# Nanobody swaps against an archaeal ACT domain protein

The target was an ACT domain-containing protein from Archaea, and the binder was a 112-residue nanobody.

Target sequence: MMEIVSVFIQNMPGRLSQIMRELERFAIHGFSISDAGDFGIVQLCVEEPRAAMERLKQHDLIAHLTPALGIGKGDMNTVIEAFEEAGINIDEAIYAAIIDGEPMAVLKVSDTEHALDVLESTGITYR

Starting nanobody: EVQLVESGGGLVQAGGSLRLSCVASGIGAGLDFVAWYRQPPGNERDWVATIADDQTKYADSVKGRFTVSRDNAKNTLYLQMNSLEPEDTATYYCWDFDKRIWGQGTLVTVSS

Structure prediction before any mutation:
Amino acid sequence: MMEIVSVFIQNMPGRLSQIMRELERFAIHGFSISDAGDFGIVQLCVEEPRAAMERLKQHDLIAHLTPALGIGKGDMNTVIEAFEEAGINIDEAIYAAIIDGEPMAVLKVSDTEHALDVLESTGITYR
Amino acid sequence: EVQLVESGGGLVQAGGSLRLSCVASGIGAGLDFVAWYRQPPGNERDWVATIADDQTKYADSVKGRFTVSRDNAKNTLYLQMNSLEPEDTATYYCWDFDKRIWGQGTLVTVSS
Repeated sequence: MMEIVSVFIQNMPGRLSQIMRELERFAIHGFSISDAGDFGIVQLCVEEPRAAMERLKQHDLIAHLTPALGIGKGDMNTVIEAFEEAGINIDEAIYAAIIDGEPMAVLKVSDTEHALDVLESTGITYR
Repeated sequence: EVQLVESGGGLVQAGGSLRLSCVASGIGAGLDFVAWYRQPPGNERDWVATIADDQTKYADSVKGRFTVSRDNAKNTLYLQMNSLEPEDTATYYCWDFDKRIWGQGTLVTVSS
């Protein structure tokens, strides 16, 4: 089980660059941006997520750790089908993340504990 | 299934106070990364306040008058609204960023 950093953004111009600047020393494996009109959420897969979250909080950004699942790209079709059958929604994804040299998708799902049970039953390796 | 239910709205005179509640229920319910929004009559939803862990942020229009707080034992988010003005009239919603759900809303009407 991984954790990703979720950052609440209002007034989008300049906020993404601030995030990248503050996390310059961190190994960022990938990120995604969700825009809901009045605000945005940036989700970052970083090597040290708690330290990255604390760095952002020190610079007046609202940041939060969110549970996520790292899935090898070769397993994605199987995982998507299994989650569909189990009624689990994939809410967010950081597609094309590179973790320890491996291409992976990092998934935020609607029911983390249920998703773990499903993955265990399939035998698929996850992080 | 997680649900958010707002309550505490009503009619109040300008200068008055109200406290809104948003109760989260269901398996996996929690209020770790949540916000209050409001929708004035005939307008779009406006952001009011966000609380995440130990951080809070407020829209400029409510800063100093509104306070967001949380009681994790009751899975309840609160919005204390003081010094209410007629422009605060709106339906108030809570929003959970992680679960991506809205509550049904509670109407606040501020009379002059």

The site lay mainly on the target's strands, where hydrophobic F8, F39 and I41 sat alongside polar S6, H64, T66, D91 and K108. It extended to loop residues L61 and I62 and to K57 on a helix.

Residues are numbered sequentially along each chain, without an antibody numbering scheme. Every swap was made in the binder and compared with the best design so far, called the current lead. All structures and outcomes came from prediction, so they may not reflect real binding.

## Design 1: K99R and R100Y

In the binder's CDR3 loop, K99 grazed target K108 and R100 formed a salt bridge with target E92. The predicted effect of swapping both was detrimental. The model could not place the binder reliably, perhaps because tyrosine could not replace the charge pairing.

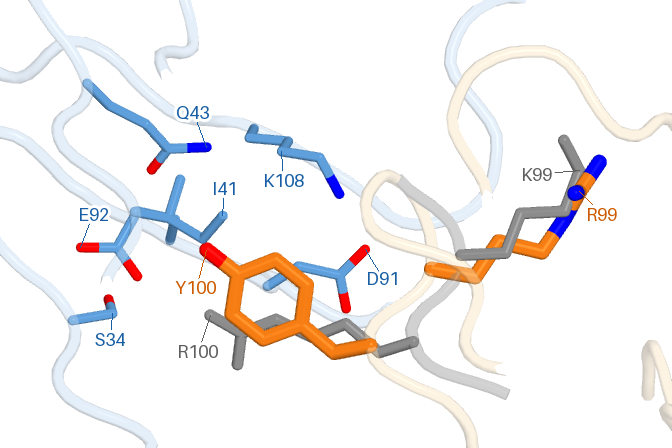
R100Y and K99R near target D91, E92 and K108, with old side chains gray, new ones orange and target residues blue. Only one of the repeated predictions is pictured each time, with dashes for its possible hydrogen bonds; the discussion ignores those that don't recur across predictions.

## Design 2: D32H, F33W and F97Y

In CDR1, D32 rested against target H64, and F33 against target F8, I41 and H64. F97 in CDR3 covered target F8, F39 and I41. This variant showed poorer predicted binding, with no dependable pose. Tryptophan may have crowded the shared hydrophobic patch.

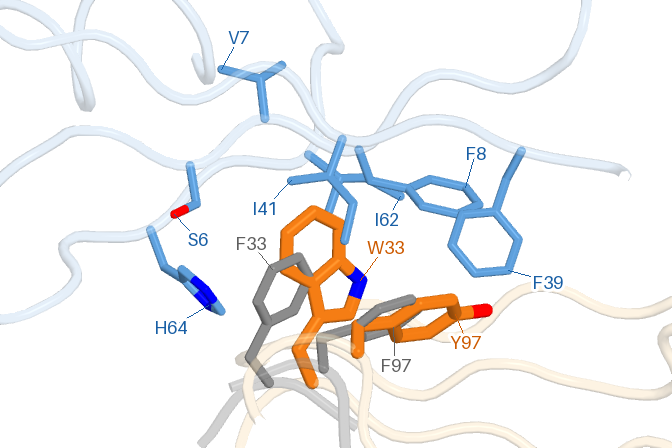
F33W and F97Y near target F8, F39, I41 and H64.

## Design 3: T50I and F97Y

T50 in CDR2 lay against target I62, while F97 covered the hydrophobic patch. These swaps yielded a tighter binder in the model, and it became the current lead.

I50 now met target F8, Y97 kept target F8 and I41, and D32 left target H64. Isoleucine plausibly suited the aromatic surface better than polar threonine, although neither swap was tested alone.

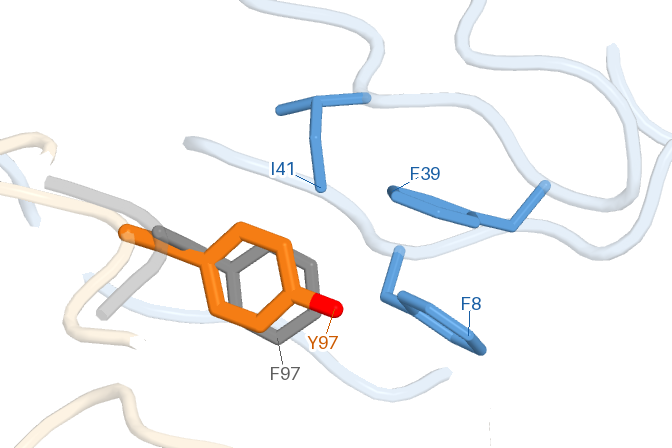
F97Y beside target F8, F39 and I41.

## Design 4: D98P and K99R

D98 in CDR3 hydrogen-bonded to target H64 and T66 and, through its backbone, to target K108, which K99 brushed. With both swaps in place, the binder was expected to bind worse. No trustworthy pose emerged; possibly nothing compensated for losing aspartate's side-chain bonds.

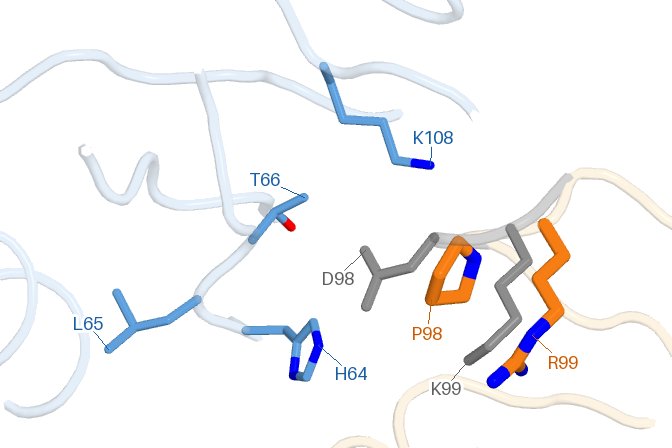
D98P and K99R near target H64, T66 and K108.

## Design 5: F33V, D98P and K99R

The same pair was joined by a swap at F33, which in the current lead touched target S6, I41 and H64. The predicted effect was roughly neutral, and the lead stayed.

V33 met target F8 and H64, P98 kept the backbone bond to target K108, and R99 found no steady partner. Y97 gained a hydrogen bond to target Q43, but W47 left target F8 and R100 approached the like-charged target K108. Only F33V separated this design from the previous one, suggesting that valine helped accommodate the altered CDR3.

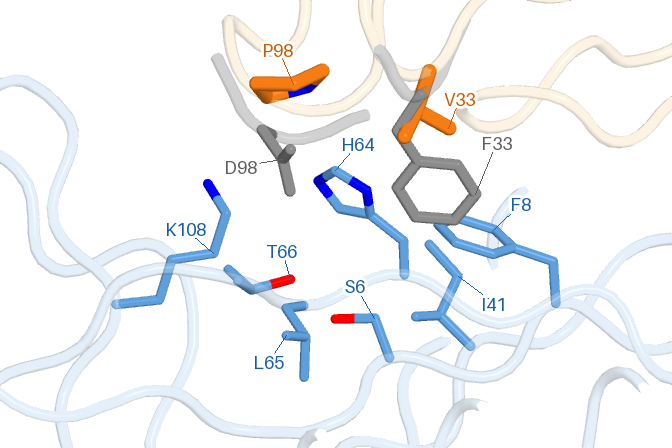
F33V and D98P near target F8, H64, T66 and K108.

## Design 6: F33V, D98P and R100N

Here the swaps at F33 and D98 accompanied one at R100, which lay against target D91, bonded to its backbone and paired with target E92. The variant showed far better predicted binding and became the current lead.

The pose shifted. V33 met target F8 and H64, P98 retained the backbone bond to target K108, and N100 hydrogen-bonded to target D91. Y97 gained hydrogen bonds to target S6 and, through its backbone, target K108. These gains apparently outweighed losing W47's contact with target F8 and Q55's bond to target A63. Neutral asparagine may also have avoided repulsion from target K108, but this design differed from design 5 in keeping K99 too.

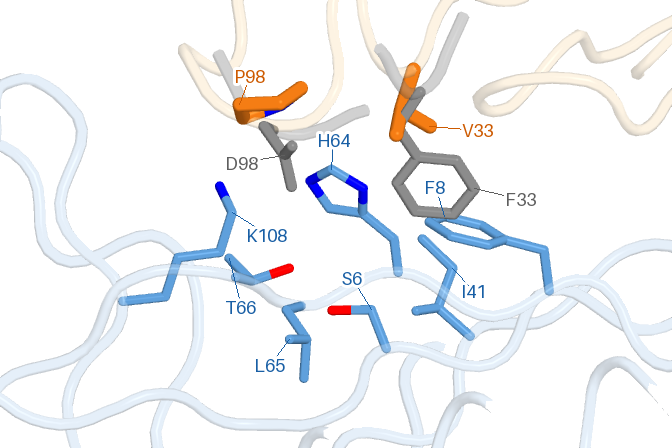
D98P and F33V near target S6, F8, H64 and K108.

## Design 7: D53N, Q55F and Y97E

In CDR2, D53 skimmed target K57, A63 and H64, while Q55 touched target K57 and I62 and bonded to the target L61 backbone. Y97 lay across target S6, F8, I41, T66 and K108. The swaps yielded a far looser predicted binder, without a reliable pose. Glutamate probably suited the hydrophobic patch poorly, and phenylalanine could not make Q55's hydrogen bond.

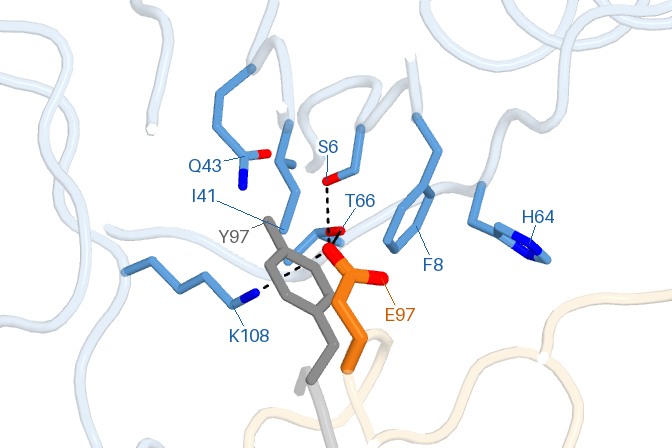
Y97E among target S6, F8, I41 and K108.

## Design 8: V33Y and Y97F

V33 sat against target F8 and H64, and Y97 hydrogen-bonded to target S6. With these swaps, the binder was expected to bind far worse, and its placement was uncertain. Removing the hydroxyl at 97 and adding bulk at 33 could each have contributed.

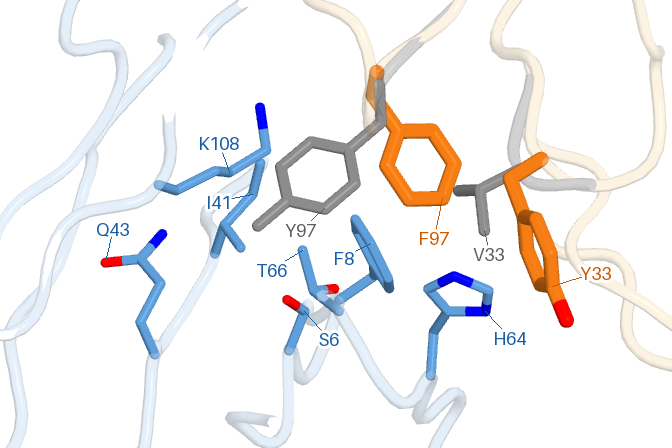
Y97F and V33Y, with the variant laid onto the earlier pose, near target S6, F8 and H64.

## Design 9: V33L and K99L

V33 contacted target F8 and H64, while K99 just reached target S110. The predicted effect was strongly detrimental. L33 kept valine's partners, L99 had no steady contact, and D53 even gained a salt bridge with target K57. The contacts did not explain the drop.

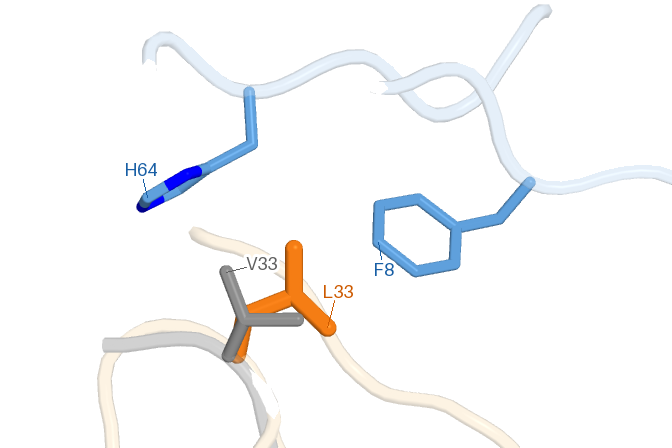
V33L beside target F8 and H64.

## Design 10: V33Y, I50L and Y58W

V33 and I50 both touched target F8, with I50 also reaching target F39; Y58 in CDR2 had no steady partner. This variant showed much poorer predicted binding and no dependable pose. Reshaping both side chains around target F8 may have spoiled their fit.

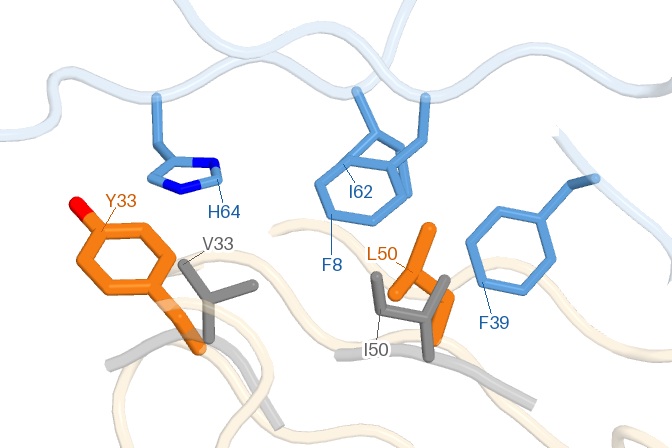
I50L and V33Y near target F8, F39 and H64.

## Design 11: D53Y and Y58F

D53 lightly touched target K57, A63 and H64, and Y58 made no lasting contact. The pair yielded a much looser binder in the model, which could not settle on a pose. Such light contacts explained little, though a ring at 53 may have been too bulky.

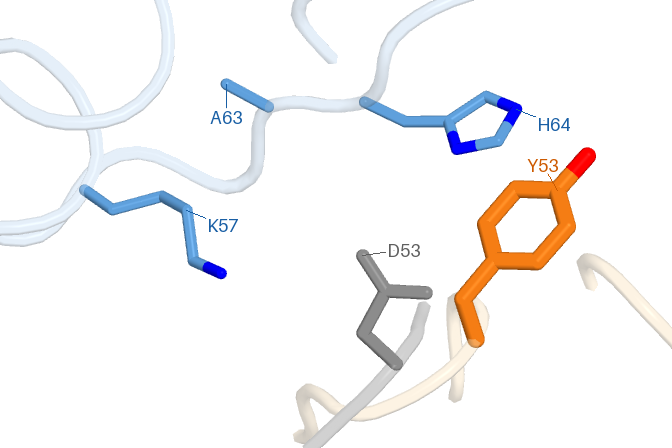
D53Y near target K57, A63 and H64.

## Design 12: I50V and Y97D

I50 touched target F8 and F39, while Y97 spanned the strands from target F8 to K108. With both replaced, the binder was expected to bind far worse, and no reliable pose appeared. Both swaps removed hydrophobic surface, and burying aspartate would probably have been costly.

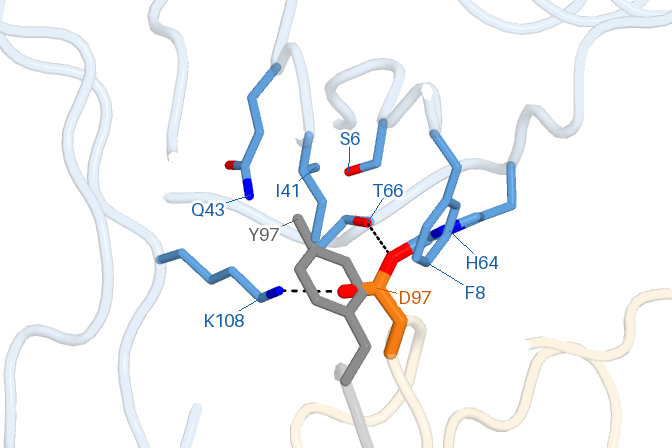
Y97D among target S6, F8, I41 and K108.

## Design 13: T56N and Y58E

In CDR2, T56 grazed target I62, and Y58 had no regular partner. The predicted effect was strongly favorable, and this design became the current lead.

N56 still only grazed target I62, and E58 made no steady contact. However, Q55 regained its hydrogen bond to the target A63 backbone. The swaps may have settled CDR2 indirectly, but the contacts did not account well for so large a gain.

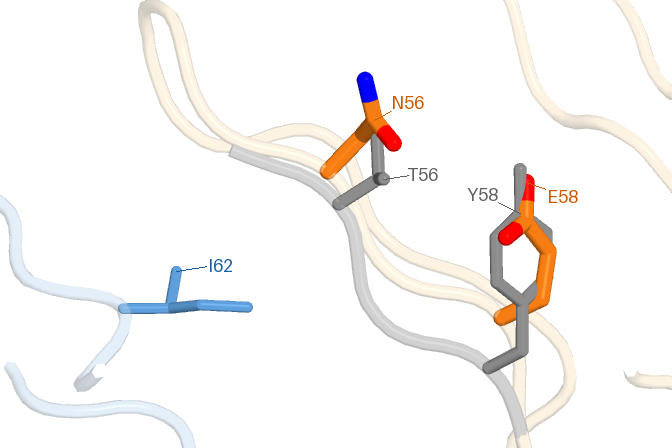
T56N and Y58E near target I62.

## Design 14: D53E, N56Q and K99S

D53 now hydrogen-bonded to target H64, while N56 and K99 brushed target I62 and S110, respectively. This variant showed poorer predicted binding. E53 kept the bond and also leaned on target H64, and the other light contacts persisted, leaving the decline unexplained.

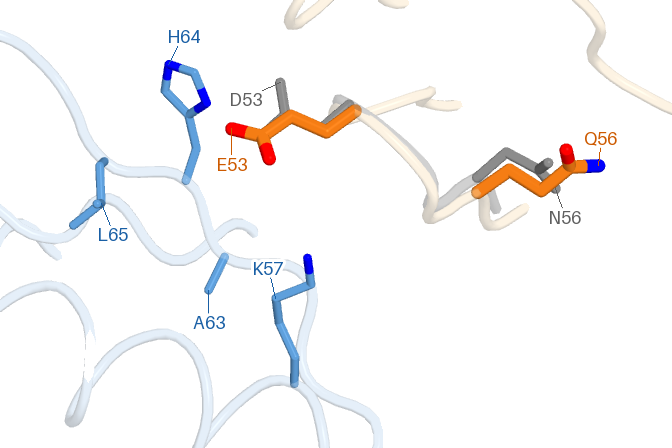
D53E and N56Q near target K57, A63 and H64.

## Design 15: V33A, Y97L and P98L

V33 touched target F8 and H64, Y97 bonded to target S6, and the backbones of Y97 and P98 held target K108. The swaps yielded a far looser predicted binder.

The pose shifted, leaving all the new side chains touching only target F8. W95 lost target I41 and N100 lost target D91. New contacts from D32 and D53 to target H64, and from Y37 to target D38, apparently could not replace CDR3's hydrogen bonds.

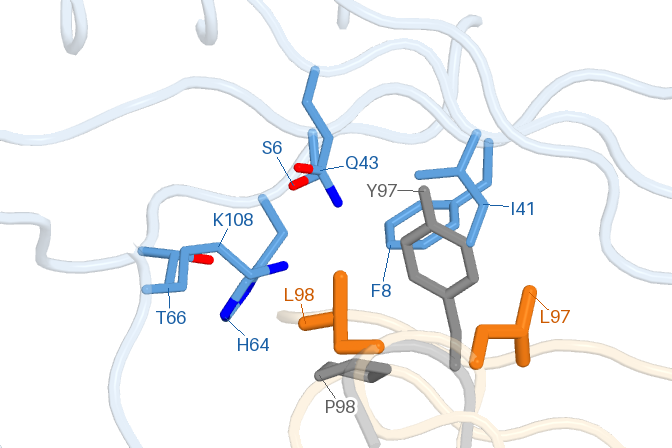
Y97L and P98L, with the old binder laid onto the new pose, near target S6, F8 and K108.

## Design 16: Y97F, P98D and N100R

Y97, P98 and N100 bonded to target S6, K108 and D91, respectively. With their starting residues restored, the binder was expected to bind far worse.

F97 still covered target F8 and I41 but lost its hydrogen bonds, and W95 left target I41. D98 bonded to target H64 and K108, while R100 paired with target E92 but sat near target K108. The lost bonds and like-charge repulsion plausibly outweighed the recovered salt bridge.

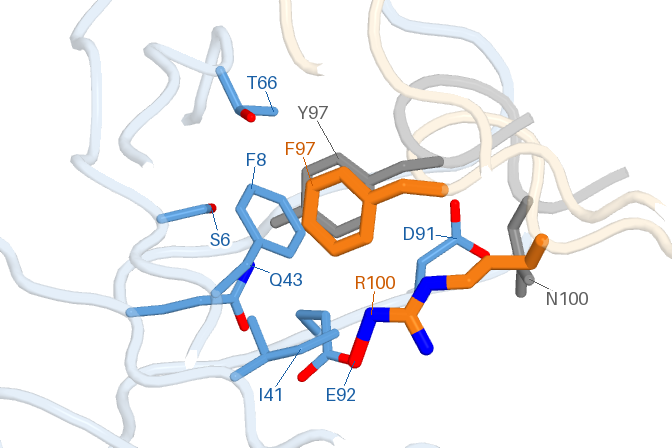
Y97F and N100R near target S6, F8, D91 and E92.

## Design 17: I50T and Y97F

I50 and Y97 both lay against target F8, with Y97 also bonding to target S6. The predicted effect of reverting them was strongly detrimental, and the pose became uncertain. Less hydrophobic contact at 50 and the missing hydroxyl at 97 were both plausible causes.

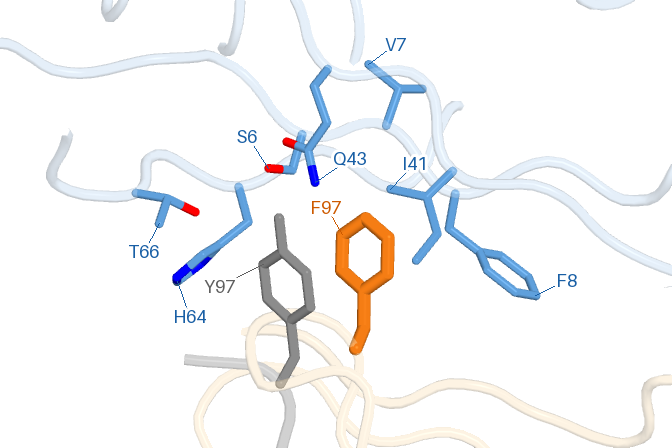
Y97F near target S6, F8 and I41.

## Design 18: I50T and P98D

I50 touched target F8, and P98's backbone held target K108. The variant showed much poorer predicted binding. D98 kept that bond and added one to target H64, but T50 merely brushed target F39. Losing contact with target F8, or proline's rigidity, may have mattered more than the added bond.

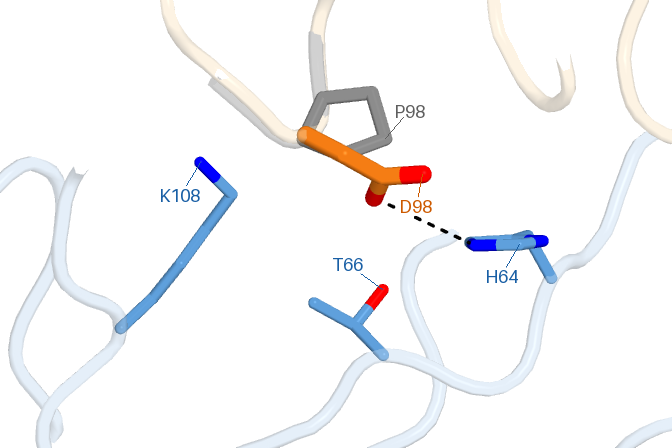
P98D near target H64, T66 and K108.

## Design 19: Y97G and N100L

Y97 lay across the target's strands, and N100 bonded to target D91. These swaps yielded a far looser binder in the model, with no reliable placement. The likely reason was that glycine removed the ring entirely, while leucine offered no side-chain hydrogen bond.

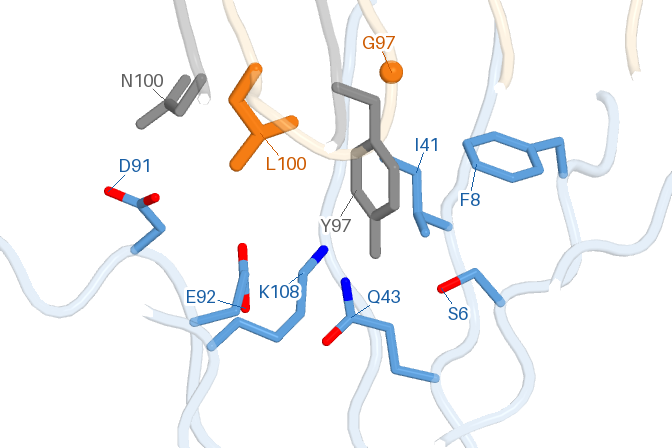
Y97G and N100L near target F8, I41, D91 and K108.

## The final design and what the target wants

Design 13 was the best overall, carrying F33V, T50I, T56N, Y58E, F97Y, D98P and R100N. Its predicted binding was far better than the start's, and its interface was modelled confidently.

Final nanobody: EVQLVESGGGLVQAGGSLRLSCVASGIGAGLDVVAWYRQPPGNERDWVAIIADDQNKEADSVKGRFTVSRDNAKNTLYLQMNSLEPEDTATYYCWDYPKNIWGQGTLVTVSS

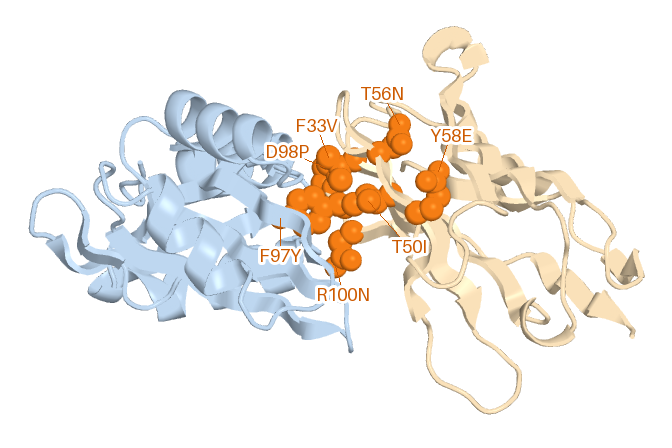
The final complex, with the target pale blue, the binder pale orange and side chains that differ from the start as orange spheres.

The predictions favored hydrophobic cover on the target's strands, bordered by hydrogen bonds. Binder Y97 was central, with a ring for target F8 and I41, a hydroxyl for target S6 and a backbone bond to target K108. Compact, branched V33 and I50 flanked target F8, while W47 met target Q10 and F39, and W95 met target I41. Rigid P98 also held target K108, and neutral, polar N100 bonded to target D91.

In CDR2, the predictions favored keeping D53 for target H64, D54 for target K57 and Q55 for the backbone of target L61 and A63. Polar N56 and E58 were favored as a pair despite little direct contact.

The predictions argued against replacing Y97, especially with an acid or a small residue, against large rings at 33 and against arginine at 100 near target K108. Because swaps always came in groups, these preferences apply most firmly to the combinations tried.